Target, a putative transcription regulator with a helix-turn-helix domain from Desulfovibrio ferrophilus: MEKIIVNLCESLHLQKPNRQARLKAWMVTYGLESRELARAAGVSPQMMSMIISGRRAPRERIERLVQAGVPRELLPDPREGKRSSSSSIA

Starting nanobody: QVQLVESGGGLVQAGGSLRLSCAASGFAILFNSMYWYRQAPGKEREWVAAISNKGSSTRYADSVKGRFTISRDNAKNTVYLQMNSLKPEDTAVYYCNVKIMRSLSYSENYWGQGTQVTVSA

Here is the predicted structure of the unmutated complex.
């Protein structure tokens, strides 16, 4: 019994939902598409894909998404590993 | 900053119609459900109608079902309330409302200043 449970967890590679997964779930809940977020942020579809994945986190574009109504914690941190942009959080 | 501005209220005779508008700025209504409330003199503010962010779901208070229609134009960042077959008991200040989820643990609640609707017998 325990062996089966452990093997299932390992097989599925279960981990806590990451930020990208939570953003995508939020988008599904509200019927929102990547292109609508792109329009709100004023970016290309390609840039929006990079923002969703976290490969890019342009500060001003992230702030436009927050202003539009996307919960901040679902978006990549523009200061990944940095502490300089604390003013945007204050 | 976030602002909601209602317009379209006025004086109308019973049986008449009015169309209210709520112009939003400082956020995108596409990402938020939008609400209408009303408050008659001496009474508590009461919910009237709700519309989902895409407009696929609408809900109404029983007192207005079949007479009022909420709609949205996301390109104009504007929400509407079409009020038909008006009754004196619909007399109230009408408010547009949004709750913007800033994080998964809290939302900011915003109201417009309201628009007066007066329905005479």

Residues are numbered sequentially along each chain, without an antibody numbering scheme. Every structure and outcome here comes from computation, and no affinity has been measured.

The site is made of helical surfaces and two short loops, target G31 to E33 and G69 to P71. The nanobody's CDR1 lies across the middle, near target L32, A40 and A68. CDR2 meets target Y30, G31 and E36, while CDR3 runs along the stretch from target V66 to L74. Each step mutates the baseline, the best design so far, and is compared with it.

## Step 1: I100V

I100V is predicted to bind about as well as the starting design. This CDR3 isoleucine only grazes target G69, and valine, one carbon smaller, does the same. The baseline keeps I100.

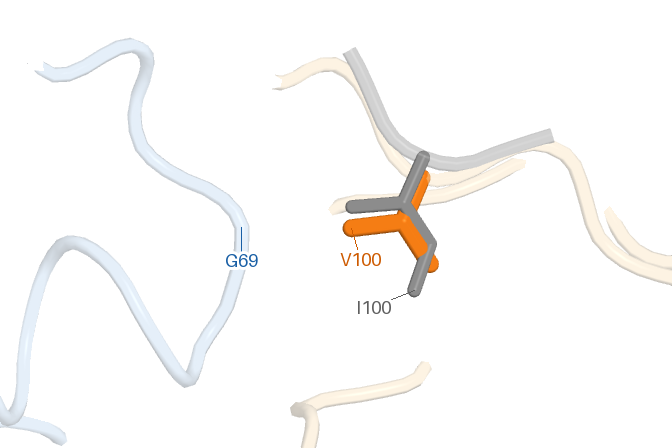
I100V beside target G69, with the old side chain in gray, the new one in orange and target residues in blue. Dashes in these pictures mark polar contacts in a single prediction; the discussion ignores those that don't recur across predictions.

## Step 2: I100A

The deeper cut of I100A is computed to be neutral. Alanine makes no lasting contact with the target. Elsewhere, binder A28 loses its hold on target A68, and binder F31 leaves target G69; why this costs so little is unclear. I100 stays.

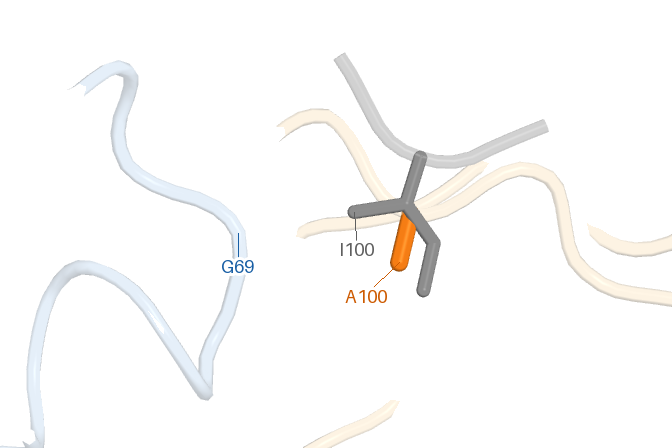
I100A near target G69.

## Step 3: R102D

With R102D, the nanobody is predicted to bind far worse. The CDR3 arginine hydrogen-bonds to the backbone of target V66, while its own backbone pairs with that of target R72. The variant cannot be placed reliably. Short, negative aspartate is presumably a poor substitute for a long hydrogen-bond donor.

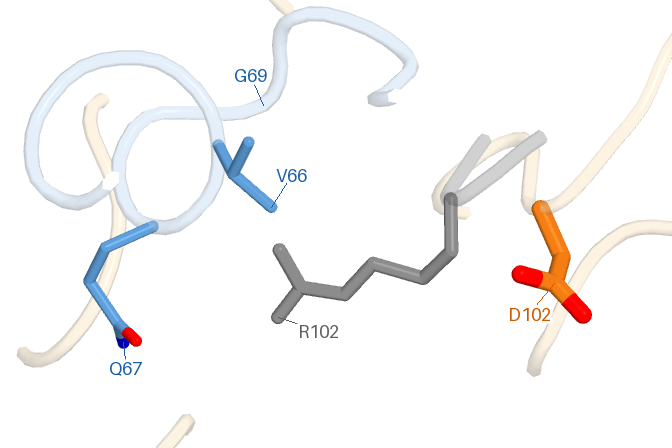
R102D laid onto the earlier design's pose, with target V66, Q67 and G69.

## Step 4: N32P

N32P is computed to be strongly unfavorable. This CDR1 asparagine only brushes target A68 and G69, yet with proline no dependable binding mode emerges. Proline restricts the backbone and removes its amide hydrogen, so it may distort the loop carrying binder F31.

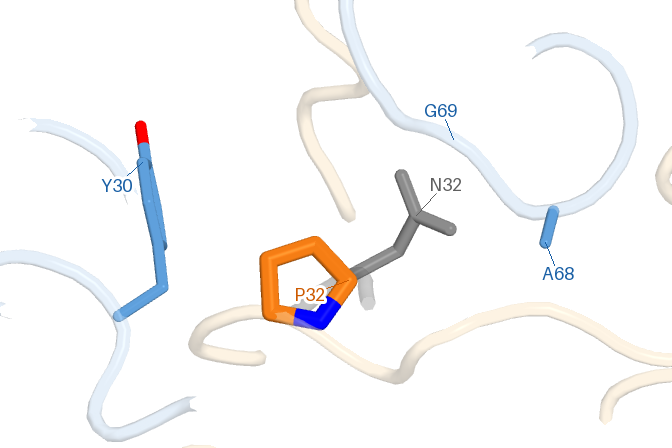
N32P near target Y30, A68 and G69.

## Step 5: A28W

The A28W variant is expected to be a stronger binder. In CDR1, alanine rests against target A68 and shares a backbone hydrogen bond with it. Tryptophan keeps both interactions and extends to target R39 and A40. Its broad ring probably covers helical surface that a methyl group leaves exposed. W28 enters the baseline.

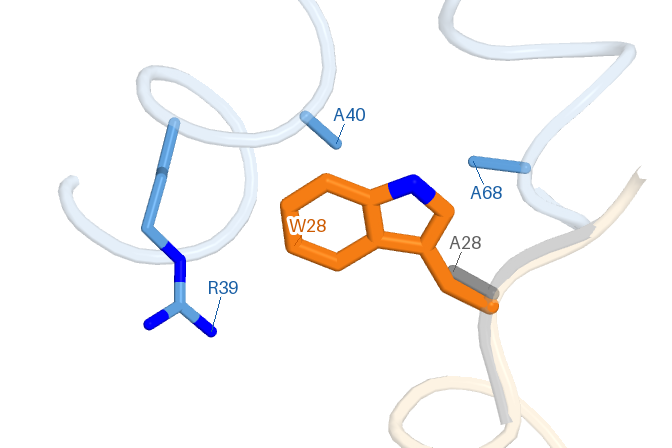
A28W with target R39, A40 and A68.

## Step 6: R102V

R102V is predicted to bind much worse. In the current baseline, arginine hydrogen-bonds to the backbones of target V66 and Q67, besides pairing with target R72. Valine loses these bonds and only skims target P71, R72 and E73. Removing the donor appears costly even without introducing a negative charge.

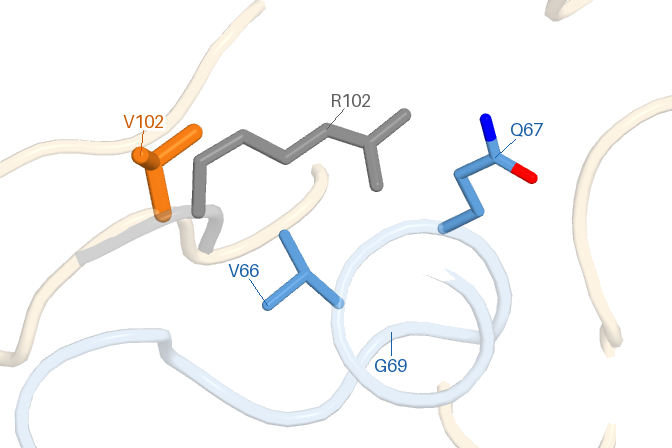
R102V with target V66, Q67 and G69.

## Step 7: K54M

Computation finds K54M highly unfavorable. The CDR2 lysine forms a salt bridge with target E36 and a hydrogen bond to the backbone of target G31. Methionine makes neither, sitting loosely by target Y30, G31 and L32. The two are similar in length, which points to the charged amino group as the useful feature.

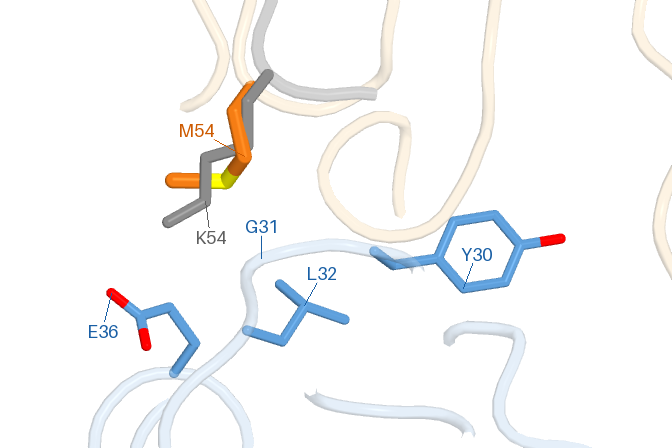
K54M with target Y30, G31, L32 and E36.

## Step 8: L30Y

L30Y is expected to make a much weaker binder. Leucine at this CDR1 position lies against target L32 and E36, and so does tyrosine. The contacts therefore do not explain the loss, though a rigid ring might fit less comfortably here.

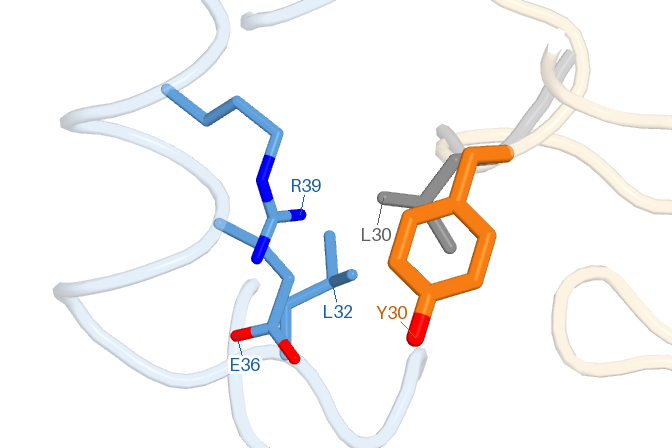
L30Y with target L32, E36 and R39.

## Step 9: R102L

Predicted binding is far worse with R102L. Leucine gives up arginine's hydrogen bonds to target V66, Q67 and R72, leaving only glancing contact with target P71 and R72. It is longer than valine, but extra hydrocarbon apparently cannot replace polar anchoring.

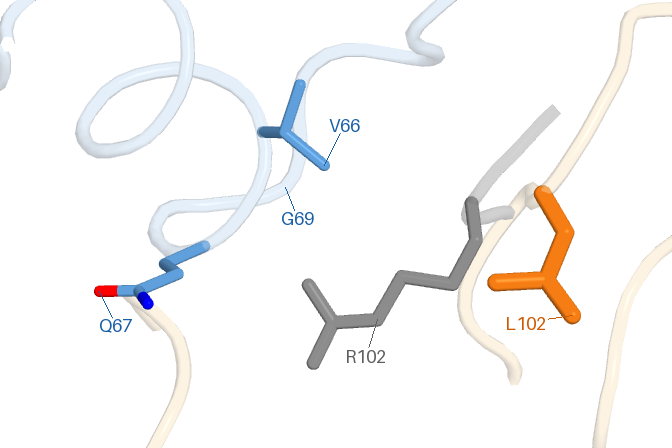
R102L with target V66, Q67 and G69.

## Step 10: N53F

N53F is computed to be very unfavorable. The CDR2 asparagine leans on target Y30 and hydrogen-bonds to its backbone. Phenylalanine drops that bond and contacts target W26 as well as Y30.

Elsewhere, binder K54 gains a salt bridge with target E33 and binder S103 meets target E73, but binder G26 loses a backbone hydrogen bond to target Q67. These scattered changes suggest that the bulky ring shifts the nanobody's seating.

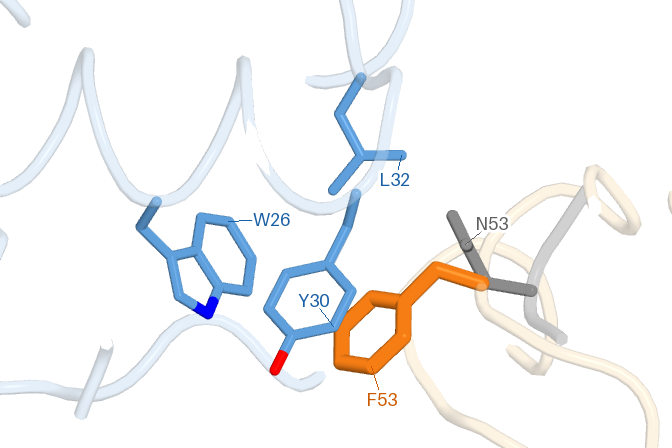
N53F with target W26, Y30 and L32.

## Step 11: K54L

The K54L variant is predicted to bind worse. Leucine settles against target G31, and binder F31 picks up contact with target E36, but lysine's salt bridge and hydrogen bond are gone. The added packing may explain why the penalty is smaller than with methionine. K54 stays.

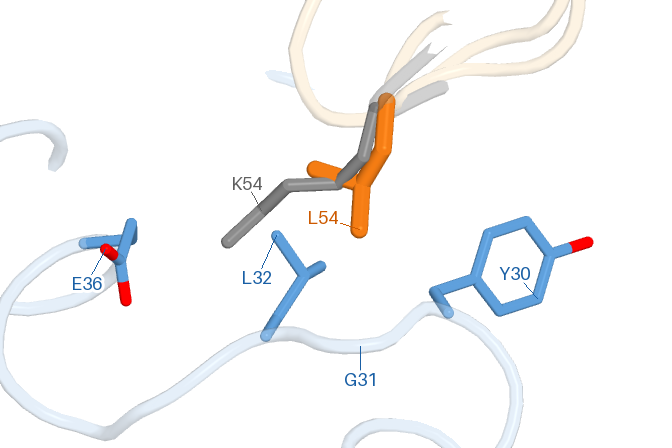
K54L with target Y30, G31, L32 and E36.

## Step 12: S103N

S103N leaves predicted binding essentially unchanged. This CDR3 serine is in marginal contact with target P71 and E73. Asparagine sits more firmly against target E73, but seemingly adds too little to matter. The baseline retains serine.

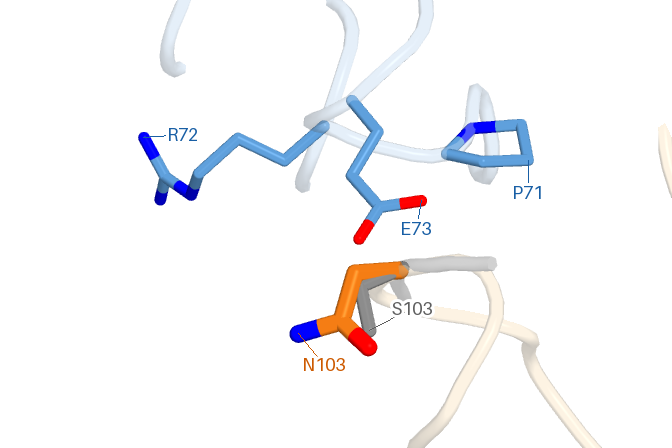
S103N with target P71, R72 and E73.

## Step 13: F31N

A far weaker binder is expected from F31N. The CDR1 phenylalanine nestles among target L32, L37, A40, A68, G69 and V70, a largely nonpolar hollow. With asparagine, the modelled complex has no reliable arrangement. A small polar amide would leave the hollow underfilled and find few hydrogen-bond partners there.

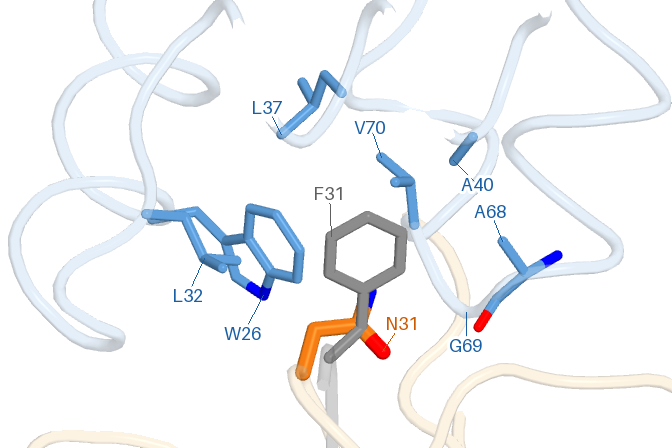
F31N laid onto the earlier design's pose, with target W26, L32, L37, A40, A68, G69 and V70.

## Step 14: S103Y

S103Y is computed to be favorable. Where serine only grazes the target, tyrosine lies against target R72 and E73. Long charged side chains have hydrocarbon stems that can support an aromatic ring, and tyrosine probably covers more of them than asparagine does. The baseline now carries W28 and Y103.

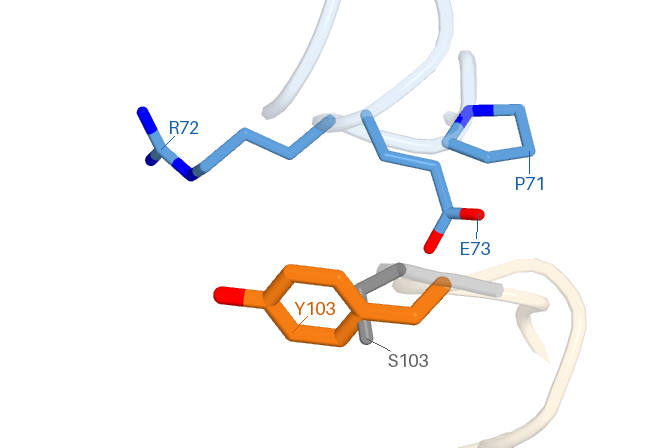
S103Y with target P71, R72 and E73.

## Step 15: W28G

W28G is predicted to bind far worse. Glycine keeps the backbone hydrogen bond with target A68 but loses all packing against target R39, A40 and A68. A new contact between binder K54 and target G31 does not compensate. The side chain seems to matter in its own right, and glycine may also loosen CDR1.

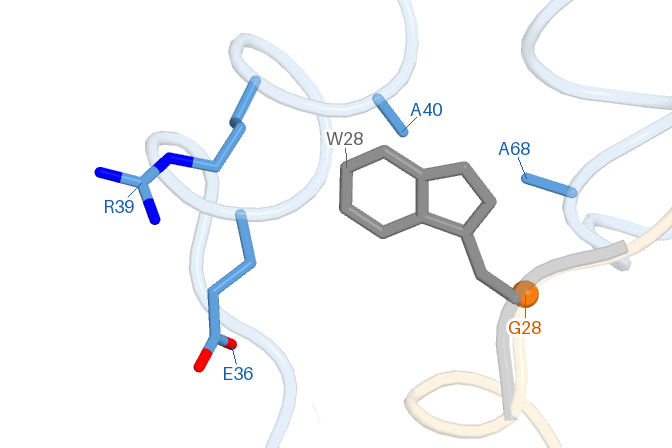
W28G with target E36, R39, A40 and A68.

## Step 16: N53I

With N53I, the nanobody is predicted to bind better. Isoleucine gives up asparagine's hydrogen bond to target Y30 and fits against target W26, Y30 and L32. Meanwhile, binder N32 gains a hydrogen bond to the backbone of target A68, and binder K54 draws against target G31 and L32.

Phenylalanine loses the same bond to target Y30, so shape probably separates the two: a compact, branched side chain seems to suit this nonpolar patch better than a large ring. I53 joins the baseline.

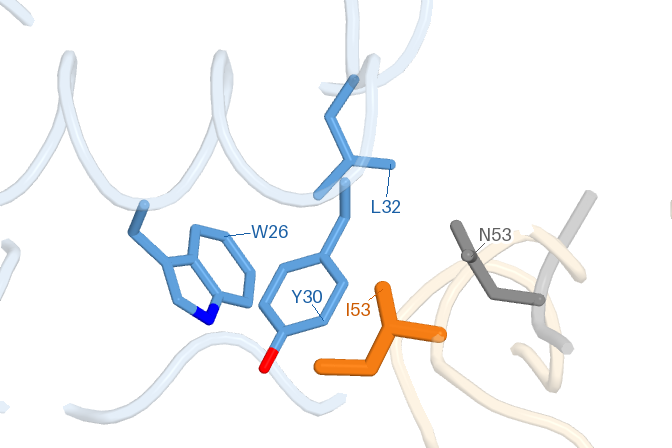
N53I with target W26, Y30 and L32.

## Step 17: R102I

R102I is expected to be a weaker binder. Isoleucine preserves the backbone pairing with target R72 but lacks arginine's hydrogen bond to target V66. The surviving bond may soften the loss relative to valine and leucine, although those mutations were made on an earlier baseline. R102 stays.

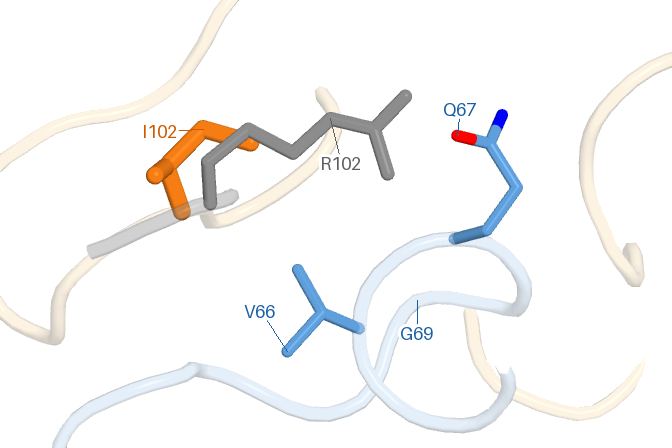
R102I with target V66, Q67 and G69.

## Step 18: W28Y

W28Y is computed to be unfavorable. Tyrosine still contacts target A40 and A68 and keeps the backbone hydrogen bond, but it misses target R39. Alanine and glycine miss it too, suggesting that tryptophan's larger ring system is valuable for its reach. W28 is kept.

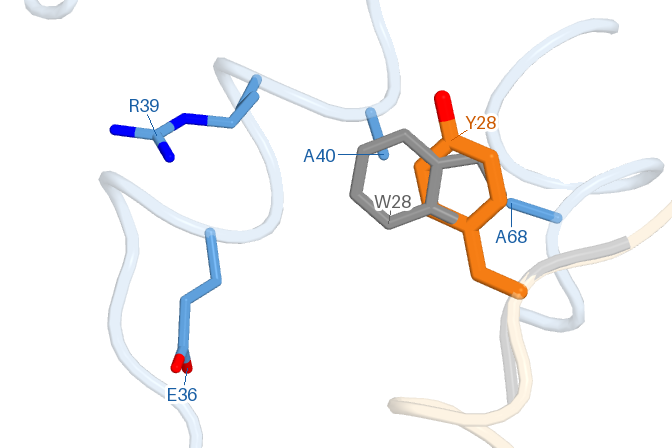
W28Y with target E36, R39, A40 and A68.

## The final design

The best design is A28W/N53I/S103Y. It is predicted to bind far better than the starting nanobody, and its interface is modelled with confidence.

Final sequence: QVQLVESGGGLVQAGGSLRLSCAASGFWILFNSMYWYRQAPGKEREWVAAISIKGSSTRYADSVKGRFTISRDNAKNTVYLQMNSLKPEDTAVYYCNVKIMRYLSYSENYWGQGTQVTVSA

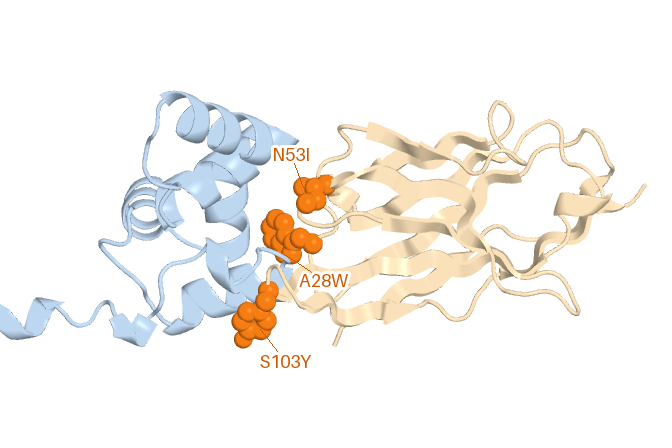
The whole final complex, with the target in pale blue, the binder in pale orange and the side chains that differ from the start as orange spheres.

The predictions favor a nonpolar center held between polar anchors. Binder F31 fills the hollow around target L32, L37 and V70. On either side, binder K54 supplies a positive charge for target E36, and binder R102 offers a long hydrogen-bond donor to the backbone of target V66.

Around these, the predictions favor added packing of the appropriate shape: tryptophan at binder position 28 over target R39, A40 and A68; compact isoleucine at 53 against target W26, Y30 and L32; and tyrosine at 103 along target R72 and E73. Binder position 100 tolerates smaller side chains without benefit.

They argue against nonpolar replacements at binder positions 54 and 102, an acid at 102, a small polar residue at 31, proline at 32 and smaller side chains at 28. Aromatic bulk suits only some places: tyrosine at binder position 30 and phenylalanine at 53 are both predicted to weaken binding greatly.